The target is a MarR family transcriptional regulator from Bacillota.

Target sequence: MFTIEEFLRISNQMRDYYTKKIKDSFQEFNFSPNEISILIILKNNSTITTSTELKVVLGVSKTLISRSVDSLEKKGLIRICIDGKDTRIHHLRLTDRCQPVLKIIDEEIGKINRTLFYDVSVEEMKSLKQTMNKLQKRVEEGK

Starting nanobody, numbered sequentially along the chain: DVQLQASGGGSVQAGGSLRLSCVASQNFNDDIEMGWYRQVPGSQRERVALIYKDGSFYAGSVEGRFTISRDNAKNSIYLQMNNLKPEDSAVYYCRASSEIDYWGQGTQVTVSS

All structures and outcomes here are computed rather than measured, so any statement about binding is a prediction drawn from a modelled interface.

The first mutant places leucine at both Ile51 and Tyr52 and asparagine at Tyr58, all in the binder's CDR2, and it ranks lower than the starting sequence. Tyr52 originally lies against the target's Gln99, Pro100 and Lys103, whereas the other two residues contribute little contact. The mutant cannot be placed reliably, so lost packing is only a possible cause.

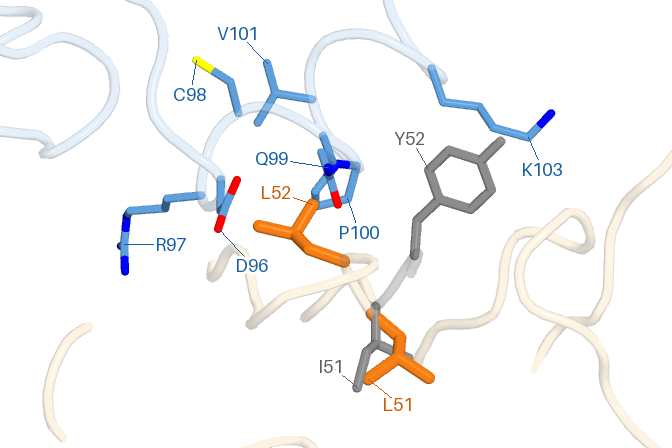
Leucines at 51 and 52, overlaid on the earlier pose near target Gln99, Pro100 and Lys103, with old side chains gray, new ones orange and target residues blue. Each close-up shows one of several predicted models, with close polar atoms joined by dashes; the discussion ignores those that don't recur across predictions.

With lysine in place of Asp54, threonine in place of Ser56 and leucine in place of Phe57, the modelled interface improves. Lys54 keeps a backbone hydrogen bond to target Gln99 and adds a salt bridge to Asp96, an acid that plausibly prefers lysine to another acid. Leu57 retains the target's Phe29 and Phe31 and gains Pro100, giving up Leu77, Arg97 and Val101, while Thr56 stays peripheral. No mutation can be credited alone, and together they define the new parent sequence.

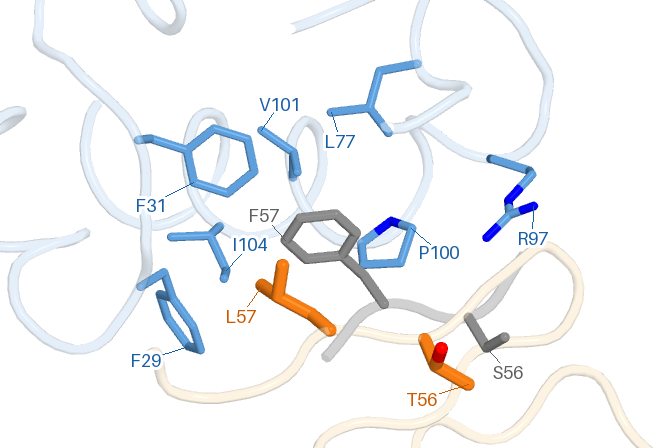
Leucine at 57 and threonine at 56, with target Phe29, Phe31 and Pro100.

Valine in place of Tyr52, together with serine in place of Ile100 in CDR3, is predicted to be helpful. Valine keeps the target's Pro100 and Lys103 and regains Gln99, suggesting that a compact side chain suffices against this helix. Ser100, like the isoleucine, makes no lasting contact. Elsewhere, binder Leu50 recovers target Ile104 and the backbone of binder Asp31 hydrogen-bonds to Lys103, although Lys54 loses its packing. Both mutations enter the parent sequence.

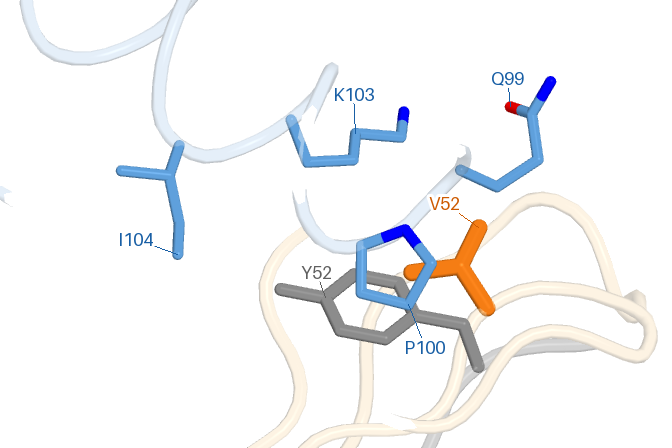
Valine at 52, with target Gln99, Pro100 and Lys103.

A mutant with asparagine in place of Asp31, phenylalanine in place of Leu50 and leucine in place of Val52 ranks far lower. In the parent sequence, these positions all meet the target helix running from Gln99 to Ile104. Larger side chains may crowd it, but no dependable pose emerges to show this.

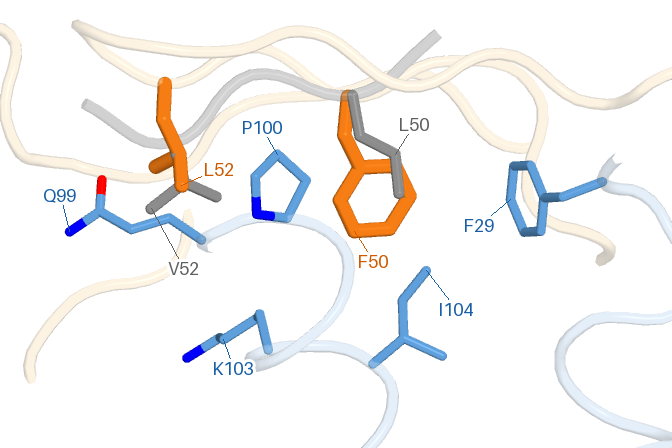
Leucine at 52 and phenylalanine at 50, with target Pro100, Lys103 and Ile104.

Methionine in place of Gly55 and tyrosine in place of Thr56 are expected to hurt considerably. The original residues only graze the target around Arg97 and Pro100. The binding arrangement becomes uncertain, perhaps because the CDR2 turn tolerates the loss of glycine's flexibility poorly.

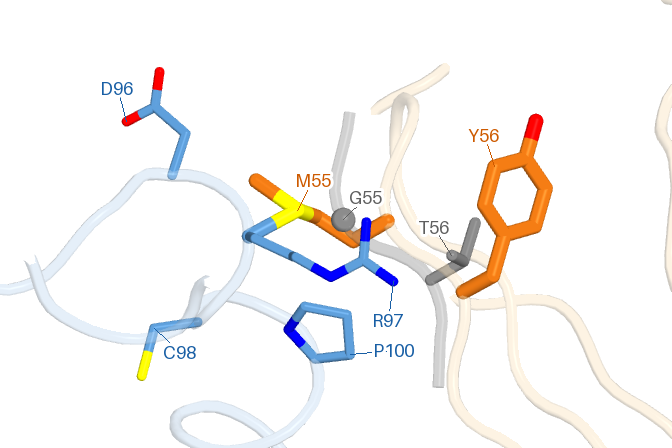
Methionine at 55 and tyrosine at 56, with target Asp96, Arg97 and Pro100.

When methionine replaces Leu50 and isoleucine replaces Leu57, the modelled interface deteriorates sharply. Met50 reaches beyond target Ile104 to Pro100 and Lys103, but Ile57 loses Val101, which Leu57 touches in the current parent sequence. The binder's framework residue Arg47 also gives up its salt bridge to target Glu28 and its hydrogen bond to the Ser25 backbone, pairing with Glu107 instead. The new contacts apparently do not repay these losses.

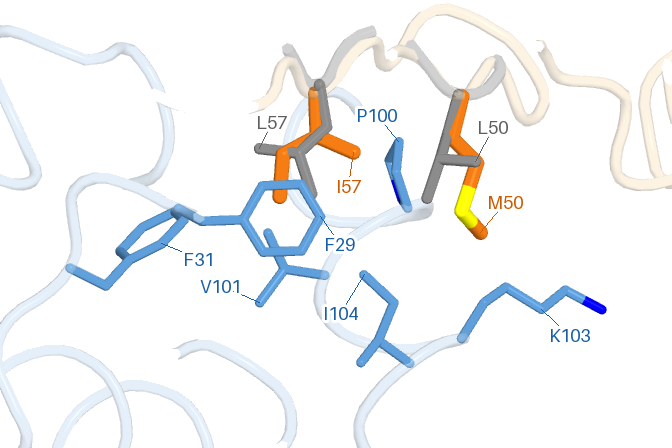
Isoleucine at 57 and methionine at 50, with target Phe29, Val101 and Ile104.

Isoleucine in place of Leu57, now paired with threonine in place of Arg95, is predicted to be harmful. Binder Arg95 merely brushes target Glu107, and threonine has no stable contact. Ile57 again holds Phe29, Phe31 and Pro100 but misses Val101, hinting that branching close to the backbone suits this hydrophobic patch less well.

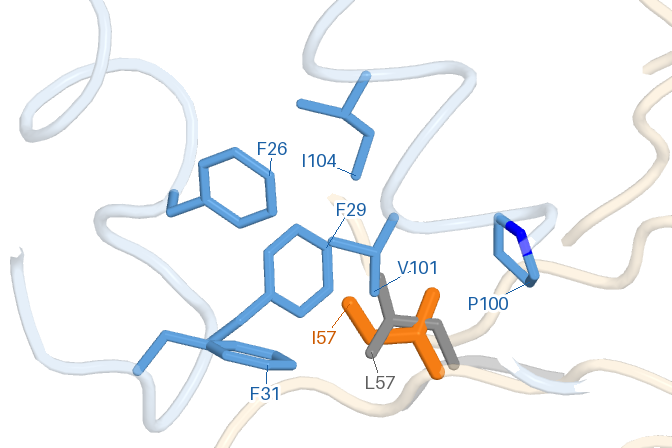
Isoleucine at 57, with target Phe29, Phe31, Pro100 and Val101.

Arginine in place of Lys54, serine in place of Tyr58 and tyrosine in place of Ser97 together rank much lower. All three original residues sit at the fringe of the interface and the mutant has no trustworthy pose, so the contacts leave the result unexplained.

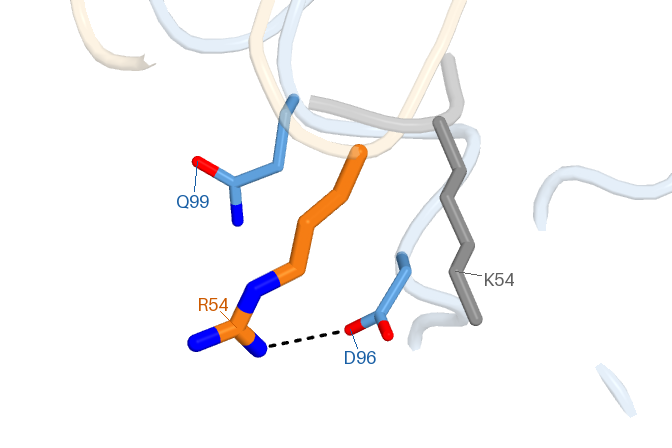
Arginine at 54, with target Asp96 and Gln99.

The combination of tryptophan in place of Leu50, arginine in place of Leu57 and aspartate in place of Tyr58 is predicted to be very harmful. The model settles on no clear complex. A bulky ring where leucine met target Ile104, and a charge where leucine met Phe29 and Phe31, are both plausible liabilities.

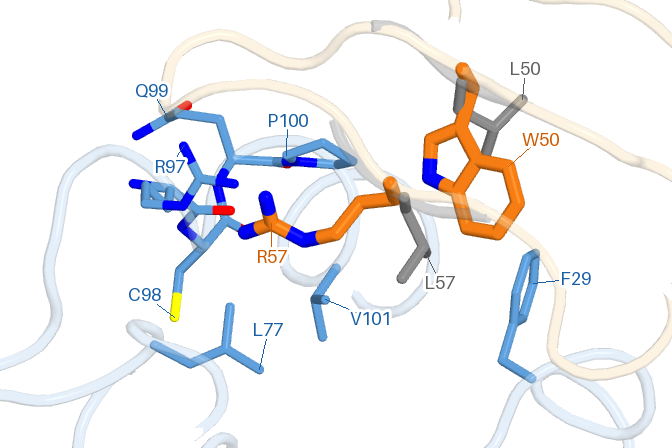
Arginine at 57 and tryptophan at 50, overlaid on the earlier pose near target Phe29, Pro100 and Val101.

With tyrosine in place of Leu50 and isoleucine in place of Leu57, the design falls far down the ranking. Both leucines make nonpolar contacts, from target Phe29 across to Ile104. Their replacements yield no reliable pose, suggesting that shape matters here as well as hydrophobicity.

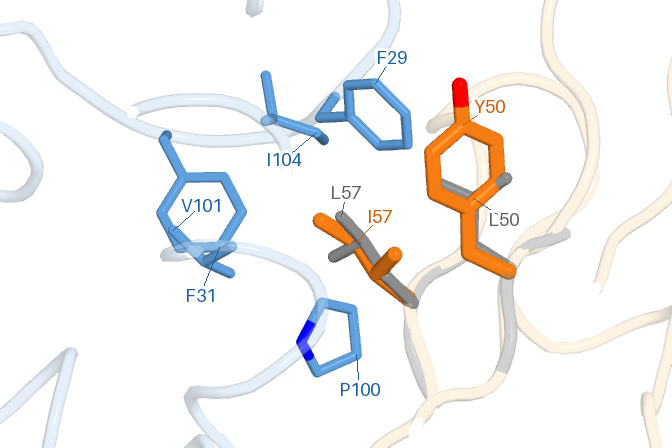
Isoleucine at 57 and tyrosine at 50, with target Phe29, Phe31 and Ile104.

Arginine in place of Leu50, tyrosine in place of Leu57 and aspartate in place of Ser97 are expected to hurt badly. The pose is unresolved, but charge may be the difficulty: Arg50 would stand beside the target's nonpolar Ile104, and binder Asp97 near its acidic Glu107.

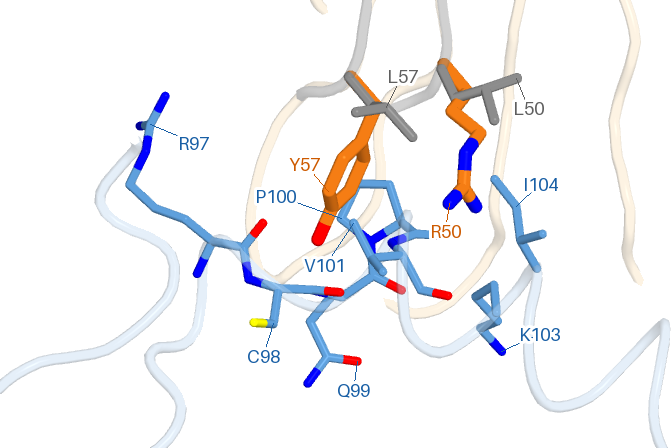
Tyrosine at 57 and arginine at 50, overlaid on the earlier pose near target Pro100, Val101 and Ile104.

Substituting asparagine for Leu50 and serine for Gly55 makes the modelled interface deteriorate. Ser55 gains a hydrogen bond to the backbone of target Asp96 and rests on Arg97 and Pro100. Asn50, however, trades Ile104 for Pro100, and binder Arg47 loses its salt bridge to Glu28. These changes seem to outweigh the added hydrogen bond.

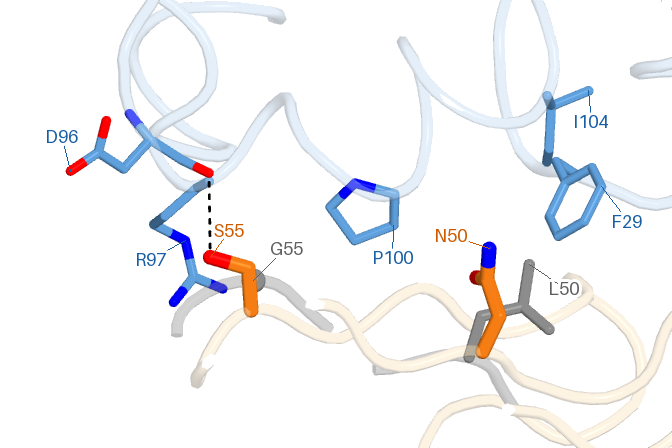
Serine at 55 and asparagine at 50, with target Asp96, Pro100 and Ile104.

A mutant carrying phenylalanine in place of Leu50, histidine in place of Gly55 and threonine in place of Leu57 ranks far below the parent sequence. Its position on the target is uncertain. Threonine, shorter and more polar than leucine, would probably cover the patch around target Phe29 poorly, although either new ring could also interfere.

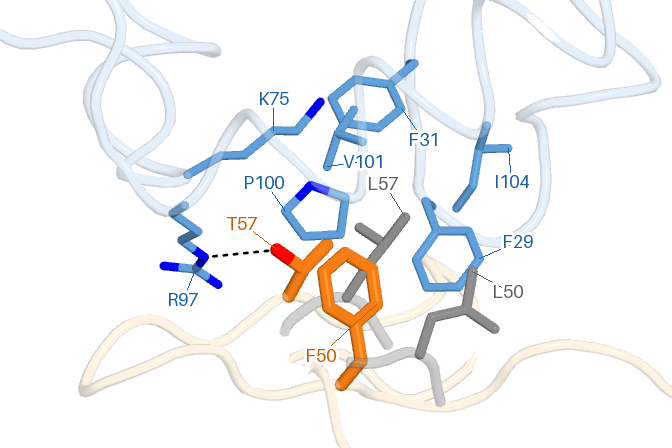
Threonine at 57 and phenylalanine at 50, with target Phe29, Phe31 and Ile104.

Phenylalanine in place of Thr56 with methionine in place of Leu57 is predicted to be harmful. Phe56 remains marginal, while Met57 keeps all of leucine's partners and extends to target Phe26 and Ile104. The contacts do not account for this outcome, and broader packing evidently need not rank higher.

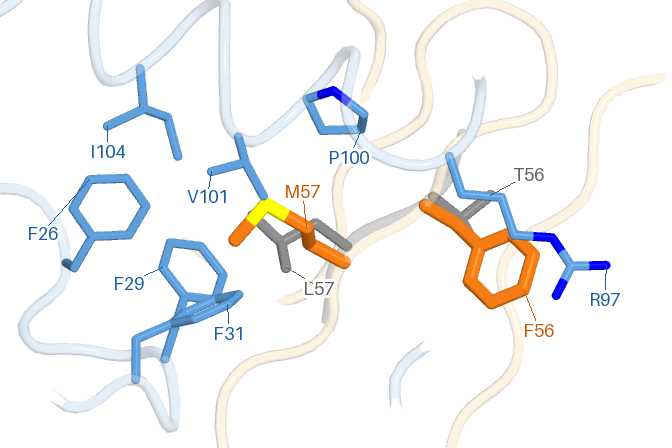
Methionine at 57 and phenylalanine at 56, with target Phe26, Phe29 and Ile104.

The modelled interface deteriorates greatly with aspartate in place of Leu50, arginine in place of Lys53 and glutamine in place of Ala59. Arg53 keeps target Gln99 and adds a salt bridge to Asp96, while Gln59 stays peripheral. Asp50 loses Ile104, and binder Arg47 again exchanges its bonds with Ser25 and Glu28 for Glu107. A charge beside a nonpolar surface and this rearrangement are likely costs.

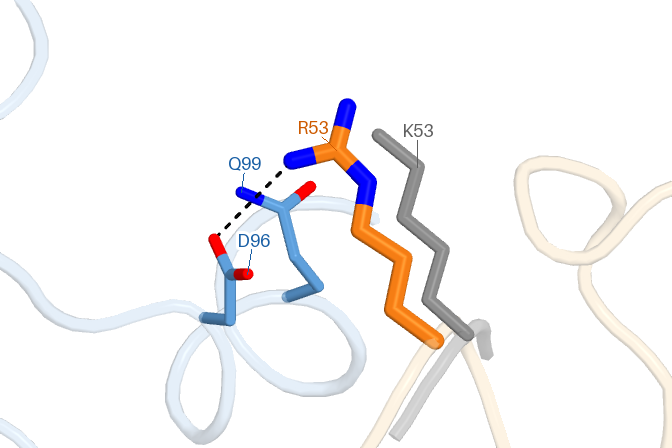
Arginine at 53, with target Asp96 and Gln99.

Glutamate in place of both Tyr58 and Arg95, with asparagine in place of Ser97, ranks much lower. Binder positions 95 and 97 lie near target Glu107, so swapping a base for an acid could introduce repulsion. Without a credible pose, this remains conjecture.

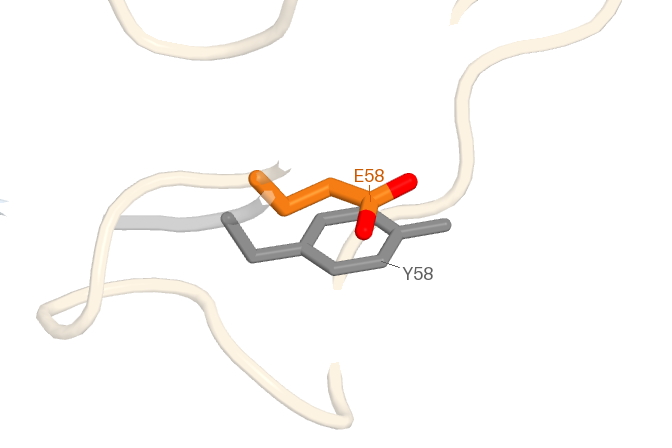
Glutamate at 58, with no target residue close enough to be drawn.

Isoleucine in place of Val52, leucine in place of Thr56 and tyrosine in place of Ser97 are predicted to do substantial harm. Ile52 keeps valine's partners, Leu56 stays marginal and Tyr97 gains packing on target Lys103, while binder Asp31 loses its hydrogen bond to that lysine. Such modest changes do not explain so large a decline.

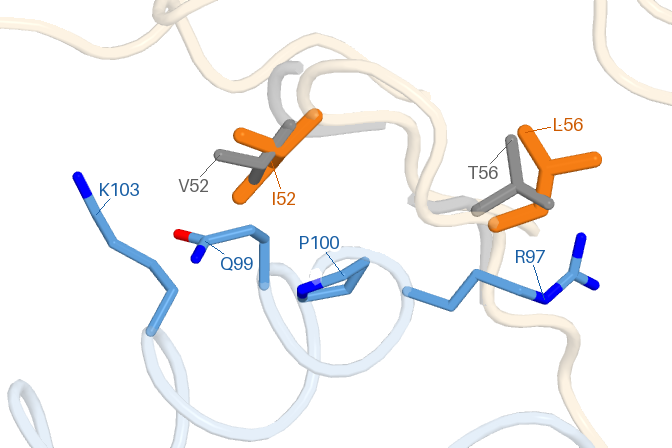
Isoleucine at 52 and leucine at 56, with target Gln99, Pro100 and Lys103.

Valine in place of Met34, in CDR1, and arginine in place of Thr56 are expected to help. Residue 34 has no lasting target contact before or after, and Arg56 only skims target Pro100, so the effect is probably indirect. Binder Glu33 now forms a salt bridge with target Lys103 and binder Glu46 packs against Glu28, while the contacts of Asp31 with Lys103 and Leu50 with Ile104 disappear. Both mutations are retained.

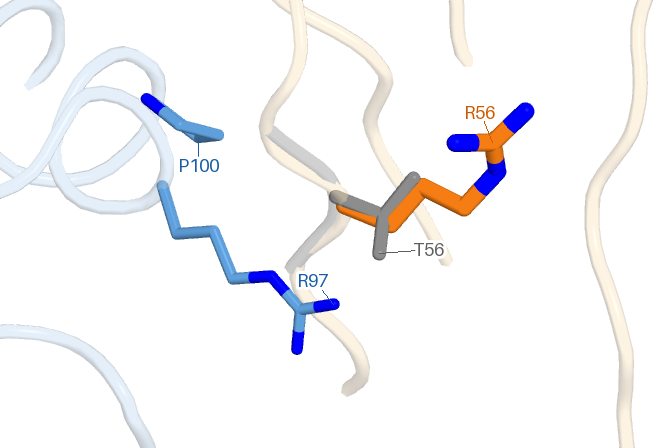
Arginine at 56, with target Arg97 and Pro100.

This mutant is the best overall and ranks far higher than the starting nanobody, although its interface is predicted with only moderate confidence. It carries Val34, Val52, Lys54, Arg56, Leu57 and Ser100.

Final sequence: DVQLQASGGGSVQAGGSLRLSCVASQNFNDDIEVGWYRQVPGSQRERVALIVKKGRLYAGSVEGRFTISRDNAKNSIYLQMNNLKPEDSAVYYCRASSESDYWGQGTQVTVSS

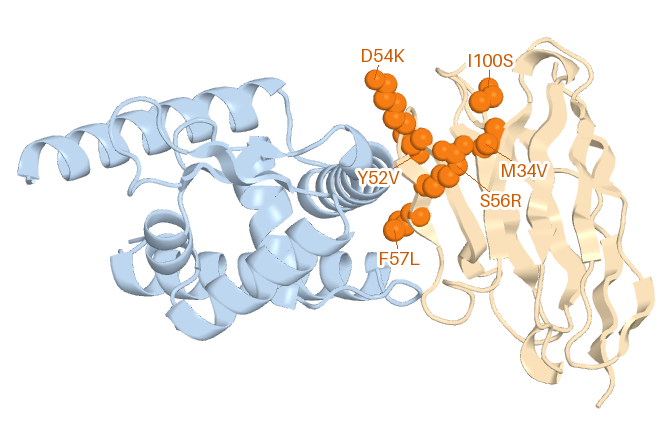
The final complex, with the target pale blue, the binder pale orange and side chains that differ from the start as orange spheres.

Against this target, the predictions favor leucine at binder position 57, covering the hydrophobic patch of Phe29, Phe31, Pro100 and Val101, and a compact valine at 52 against Gln99, Pro100 and Lys103. Around these, they favor complementary charge and hydrogen bonding: binder Arg47 holding target Glu28 and the Ser25 backbone, Gly60 bonding backbone to backbone with Glu28, Glu33 pairing with Lys103, and lysines at 53 and 54 beside Gln99 and Asp96. They disfavor replacing binder Leu50, Gly55 or Tyr58, putting charged, polar or β-branched residues at 57, and displacing Arg47 from Glu28. Because every mutant combines several mutations, these preferences are inferences from combinations, and no single substitution is established on its own.